# Design review: a minibinder for a Rhodopirellula islandica phosphatase

The binder covered a strand of the dual-specificity Ser/Thr and Tyr protein phosphatase from Rhodopirellula islandica, along with neighboring loops and helices. All structures and outcomes here were computed from modeled complexes, not measured.

Target: MPMLDGTGATAKELRELANEIQQMPKPVLIHCAQGHGRTGLVASAVLLVSGAAQTASDAIAMVQAVRPGIELNATQRSILEQVQ

Starting binder: GSVELEYKENVIILRFPDGTTIVIHEADEDITPEEVAEEMNRIFRSFIVQFPDGSSADNDRTDPELLSIKRKGDFLVFVFAVNGKLRKAYRELQ

Predicted complex (target, then binder):
């Protein structure tokens, strides 16, 4: 997991990923291999880069509203805050 | 308008006001190219997904033909022919 050694570099990677997803021809299907936390993180990042959410907390709340079992740990929340 | 989110069958769907759709699937690490094709087909059959040209997935012939698999950055990119149209699915490698 590359996101354990610093949040700045990992946030750049997540922002780039979310931007790439936003630019892909639609509809687009993304397979996230690392389970519910990663899926929630990617979905939240897309909401932020698209402008559908203005803050990490709002993005997370939108995802949790439809998938209550998704929980982001403190490191993941910090990463998402740097994407905003 | 606002983005609508839906969760069903291990999929988060983001539906934007302009009709575009981003589908994020919680995949197993061992998913094969054939399983990706089956999941893509299942997802497009199970949900009404509009394309920019006004067509929808529920009007597509449903058996995708896998044409290529290529690595691009942190993704495997699967290209399918579905009802004469090219479709892509992206599997995150991390």

Each round applied swaps to the current lead, the best binder so far.

## Val23Leu, Asp74Asn, Lys88Phe

The Val23Leu, Asp74Asn, Lys88Phe variant was predicted to bind far better than the start and became the current lead. Loop residue Asn74 gained a hydrogen bond to target Glu20, which aspartate may have repelled. Leu23 kept the backbone pairing with target Val28 and Ile30, while position 88 still only grazed target Leu29. No swap could be credited alone.

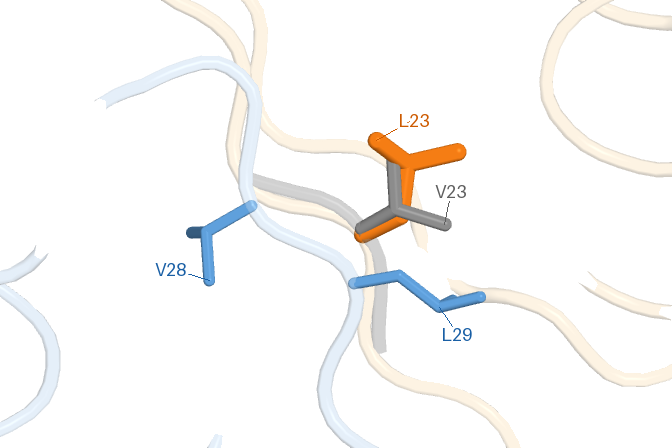
Val23Leu, old side chain gray and new orange, with target Val28 and Leu29 in blue. Each close-up shows one of several predicted models, with close polar atoms joined by dashes; the text counts only contacts that most of the models share.

## Leu14Phe, Leu23Asn, Glu92Lys

Against the current lead, Leu14Phe, Leu23Asn and Glu92Lys were predicted to make a far poorer binder. No reliable complex emerged. Possible causes were crowding at target Val46, polarity against target Leu29 and reversal of the charge paired with target Arg38.

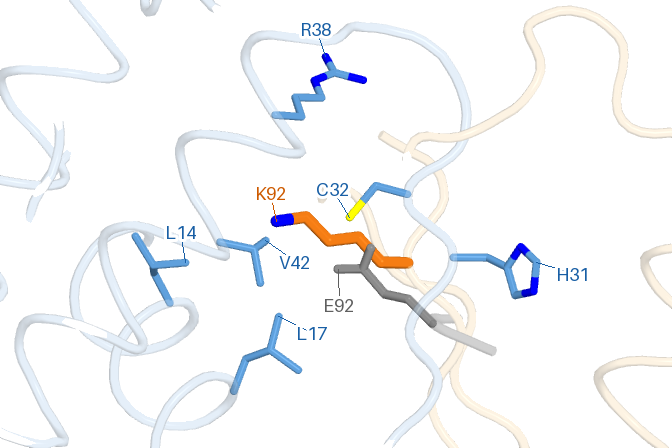
Glu92Lys with target His31, Cys32 and Arg38.

## Leu23Val, Tyr90Phe

The computed effect of Leu23Val with Tyr90Phe was unfavorable for binding. Both strand positions kept their backbone pairing. Phe90 added packing against target Leu17 and Ile21, but binder Phe75 lost target Glu20, Met24 and Ile30, perhaps a poor exchange.

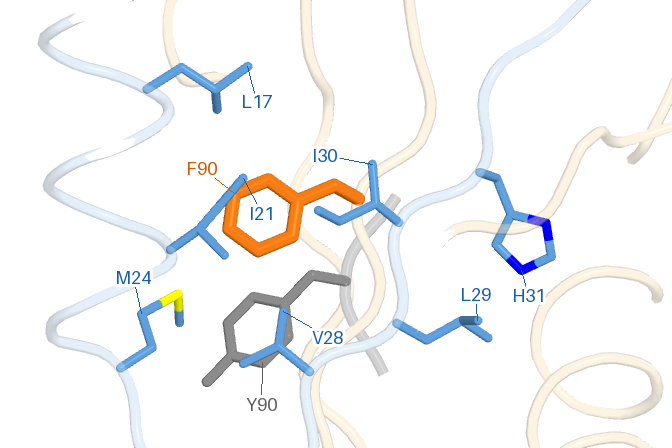
Tyr90Phe with target Leu17, Ile21 and Met24.

## Thr21Ser, Glu26Lys

The Thr21Ser, Glu26Lys variant was expected to bind better and became the current lead. On strand 3, Ser21 preserved the backbone bond to target Val28, while Lys26 gave up glutamate's hydrogen bond to target His36. Elsewhere, binder Ala27 gained a hydrogen bond to target Gln34 and Phe88 reached target Pro25, so the benefit may have been indirect.

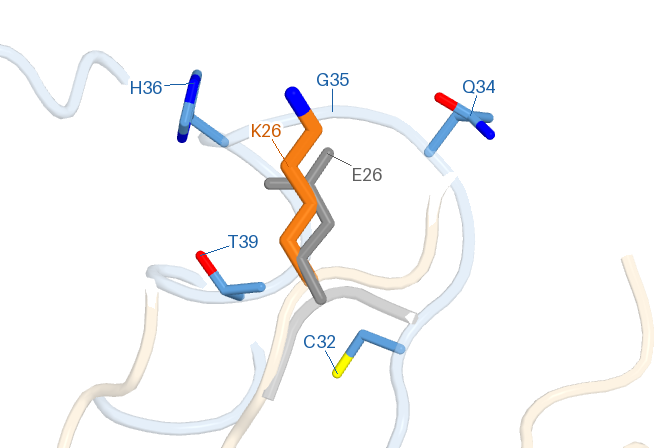
Glu26Lys with target Gln34, Gly35 and His36.

## Phe16Trp, Pro52Ala, Phe75Tyr

Phe16Trp, Pro52Ala and Phe75Tyr were predicted to leave a poorer binder than the current lead. On strand 2, Trp16 only brushed target Ser50, where phenylalanine had packed, suggesting a worse fit. Ala52 lost a marginal loop contact, and Tyr75 stayed against target Leu17.

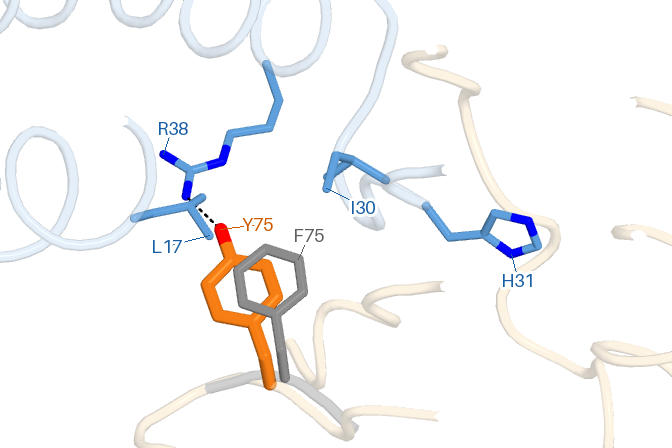
Phe75Tyr with target Leu17 and Ile30.

## Val3Ile, Leu5Gly

The modeled effect of Val3Ile with Leu5Gly was strongly unfavorable. Leu5, on strand 1, had covered target Leu47, Met62, Val63 and Val66; glycine merely skimmed the last. Ile3 reached target Met62, but probably could not make up for uncovering this hydrophobic patch.

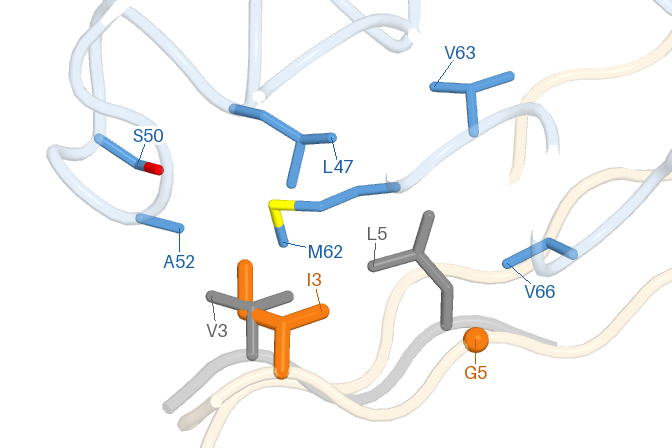
Val3Ile and Leu5Gly with target Leu47, Met62 and Val66.

## Leu14Tyr, Phe51Ile

The Leu14Tyr, Phe51Ile variant was predicted to be far less able to bind and could not be placed reliably. Leu14, on strand 2, had rested on target Val46, and loop residue Phe51 on target Pro27. Tyrosine may have been too bulky or polar for the former site.

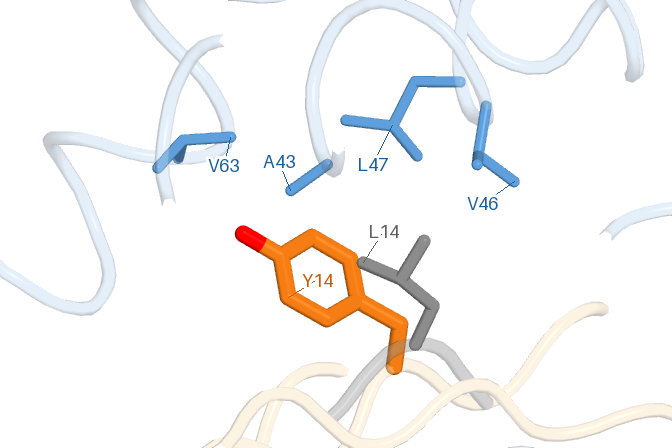
Leu14Tyr with target Ala43, Val46 and Leu47.

## Leu14Trp, Ala27Ile, Gln94Val

Against the current lead, Leu14Trp, Ala27Ile and Gln94Val gave a far poorer predicted binder. Its placement was uncertain. A ring again replaced leucine beside target Val46, although disturbing loop contacts with target His31 and Ala33 could also have mattered.

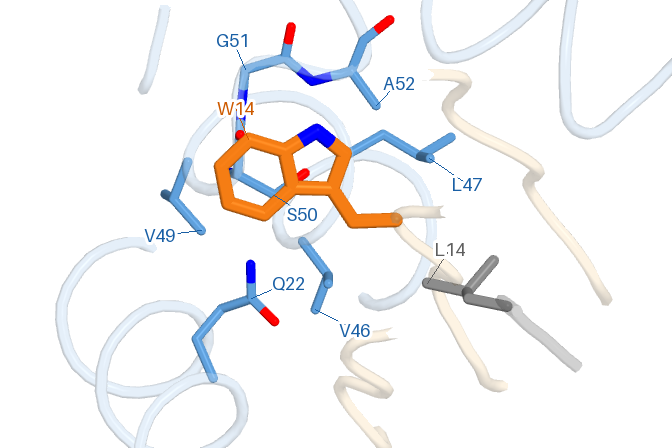
Leu14Trp overlaid on the earlier pose, with target Val46, Leu47 and Ser50.

## Lys26Asp, Phe88Lys

The computed effect of Lys26Asp with Phe88Lys was strongly unfavorable. Asp26 gained a salt bridge to target Arg67 and a hydrogen bond to target His36. However, binder His25 lost its backbone bond to target Cys32, and position 88 left target Pro25. Those losses may have outweighed the new polar contacts.

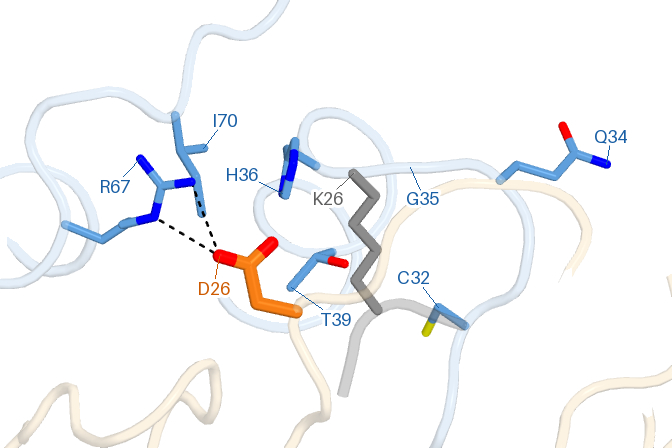
Lys26Asp with target His36, Thr39 and Arg67.

## Pro52Gln, Arg91Thr, Glu92Asp

The Pro52Gln, Arg91Thr, Glu92Asp variant was expected to bind far less well. On strand 6, Asp92 kept the salt bridge to target Arg38 but lost target Cys32 and Ala33, plausibly through shorter reach. Thr91 still met target His31, and Gln52 made no lasting contact.

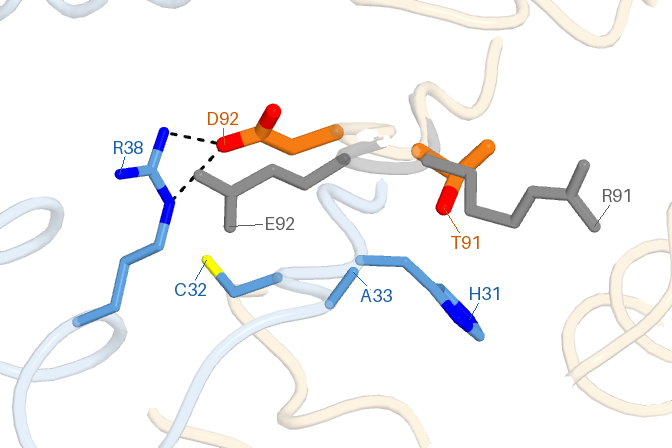
Glu92Asp and Arg91Thr with target His31, Ala33 and Arg38.

## Tyr7Arg, Met40Ser

Tyr7Arg and Met40Ser were predicted to leave a far poorer binder than the current lead, with no dependable pose. Tyr7, on strand 1, had packed against target Val66 and Arg67 and hydrogen-bonded to the latter, which another arginine might repel. Helix residue Met40 had touched target Leu29.

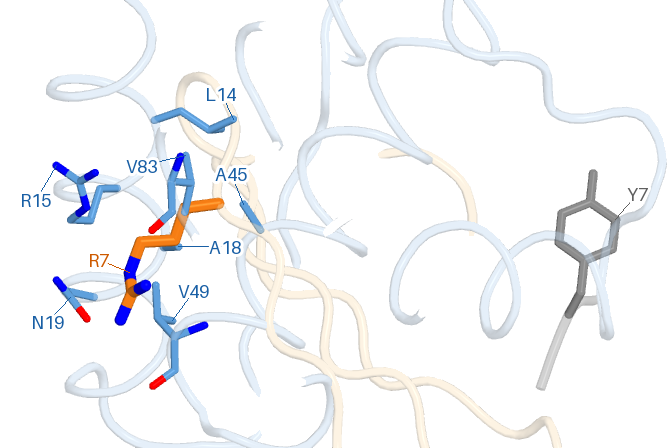
Tyr7Arg overlaid on the earlier pose, with target Arg15, Ala18 and Val49.

## Glu6Thr, Leu14Lys, Arg91Lys

The modeled effect of Glu6Thr, Leu14Lys and Arg91Lys was strongly unfavorable, and the complex was unresolved. Glu6 had scarcely reached the target, and Arg91Lys conserved charge, leaving lysine against hydrophobic target Val46 as the likeliest cause.

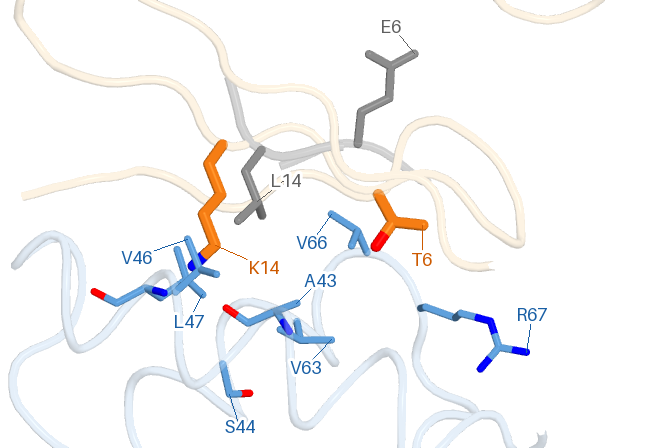
Leu14Lys and Glu6Thr overlaid on the earlier pose, with target Val46 and Val66.

## Leu5Lys, Ile22Leu

The Leu5Lys, Ile22Leu variant was predicted to bind far worse and found no convincing placement. Lysine probably suited the hydrophobic patch around target Val63 poorly. Reshaping Ile22 may also have upset its fit against target Ile21, Lys26 and Val28.

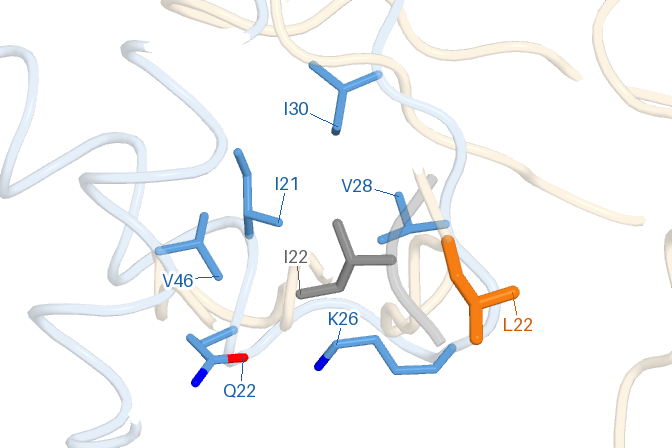
Ile22Leu overlaid on the earlier pose, with target Ile21, Lys26 and Val28.

## Lys72His, Glu92Trp

Against the current lead, Lys72His and Glu92Trp were predicted to weaken binding. Trp92 lay against target Leu17, Arg38 and Val42, but that packing apparently did not repay the lost salt bridge. Position 72 remained marginal beside target Glu20.

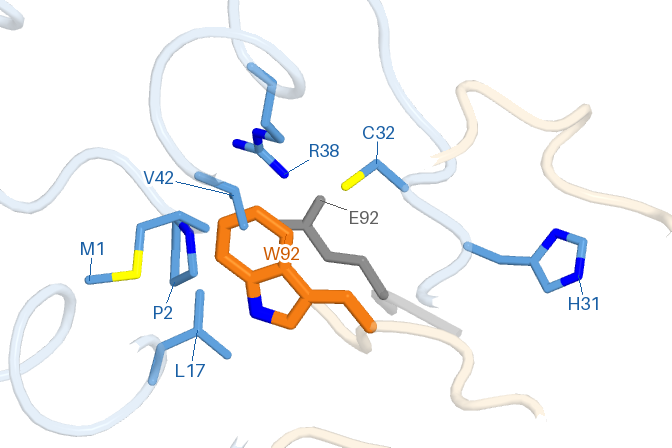
Glu92Trp with target Leu17, Arg38 and Val42.

## Met40Ser, Gln94Asn

The computed effect of Met40Ser with Gln94Asn was favorable, and both entered the current lead. Ser40 traded packing against target Leu29 for a hydrogen bond to target His31, while terminal Asn94 let go of target Ala33. The new bond may explain the gain, and the result pointed to Tyr7Arg as the trouble in the earlier Met40Ser round.

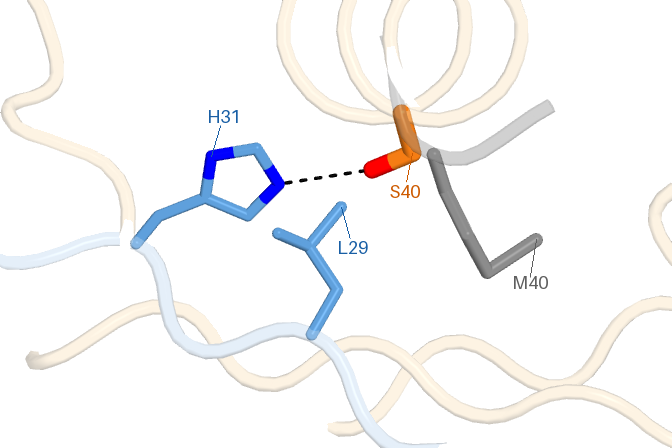
Met40Ser with target Leu29 and His31.

## Lys26Gly, Val49Leu, Phe51Ile

The Lys26Gly, Val49Leu, Phe51Ile variant was expected to bind about as well and was not kept. Gly26 loosened contact with target Thr39, and both loop positions left target Pro27. Binder Arg87 took up contact with that proline, possibly compensating.

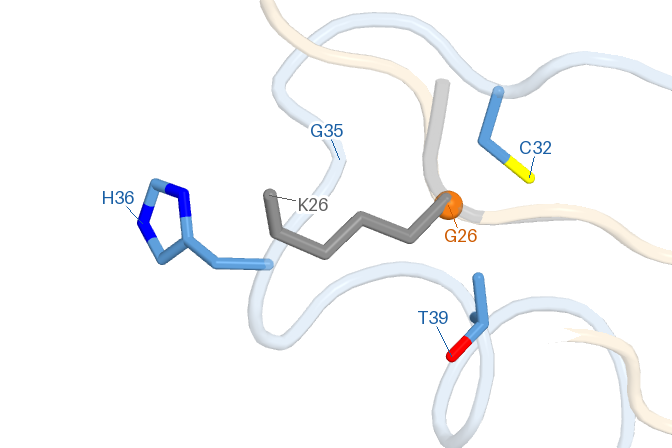
Lys26Gly with target Gly35 and Thr39.

## Ala27Ser, Phe88Arg, Tyr90Leu

Ala27Ser, Phe88Arg and Tyr90Leu left predicted binding roughly unchanged, so the current lead stood. Arg88 lost backbone bonds to target Pro27 and Leu29, perhaps offset by Ser27 gaining one to target Cys32. Leu90 retained its backbone pairing and its packing against target Met24 and Ile30.

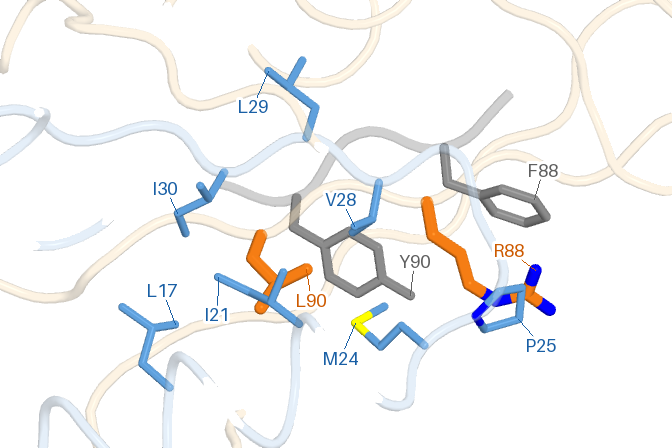
Tyr90Leu and Phe88Arg with target Met24, Pro25 and Ile30.

## Ala27Ser, Tyr90Leu

The modeled effect of Ala27Ser with Tyr90Leu was about neutral, and neither was kept. Ser27 again paired with target Cys32, and Leu90 preserved tyrosine's contacts except target Val28. Comparison with the preceding round suggested that Phe88Arg mattered little in this background.

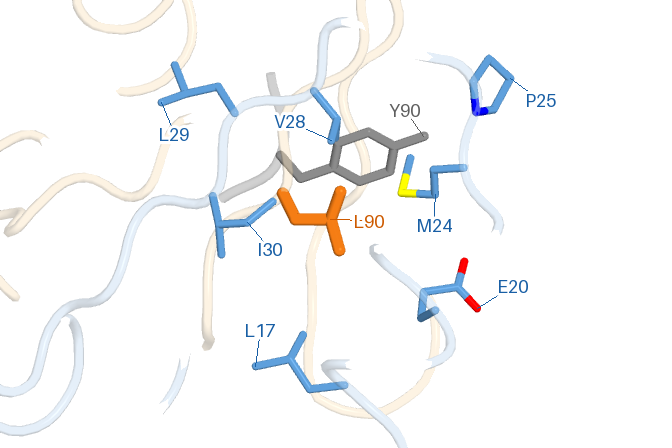
Tyr90Leu with target Met24, Val28 and Ile30.

## The resulting design

The best design carried Thr21Ser, Val23Leu, Glu26Lys, Met40Ser, Asp74Asn, Lys88Phe and Gln94Asn. It was predicted to bind far better than the start, with a confidently modeled interface.

Final binder: GSVELEYKENVIILRFPDGTSILIHKADEDITPEEVAEESNRIFRSFIVQFPDGSSADNDRTDPELLSIKRKGNFLVFVFAVNGKLRFAYRELN

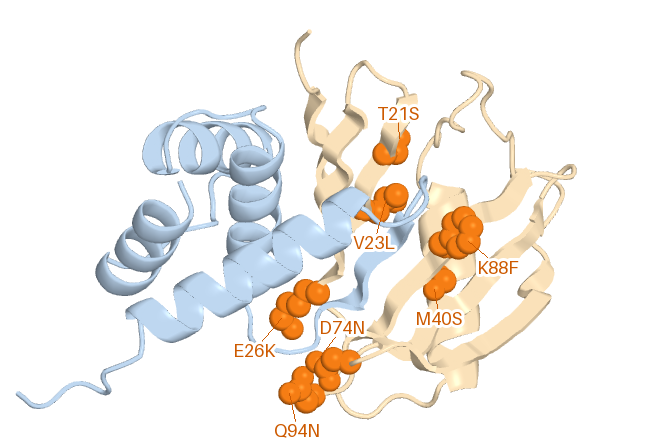
The final complex, target pale blue and binder pale orange, with changed side chains as orange spheres.

## What the predictions favored

The predictions favored backbone pairing on both sides of the target strand spanning Val28 to Cys32, through binder positions 21, 23 and 25 and positions 88, 90 and 92. Against the target's helices, they favored binder leucines at 5 and 14, tyrosine at 7 and phenylalanine at 16. Glutamate at 92 appeared to offer both the charge for target Arg38 and useful reach.

Binder Leu23, Asn74 near target Glu20, and Ser40 near target His31 each accompanied gains, though none was tested alone. Position 90 accepted tyrosine or leucine, and position 26 lysine or glycine.

The models disfavored variants with rings or lysine at 14, glycine or lysine at 5, arginine at 7, aspartate at 26, or lysine, aspartate or tryptophan at 92. Because the swaps came in groups, these position-by-position preferences remained inferences.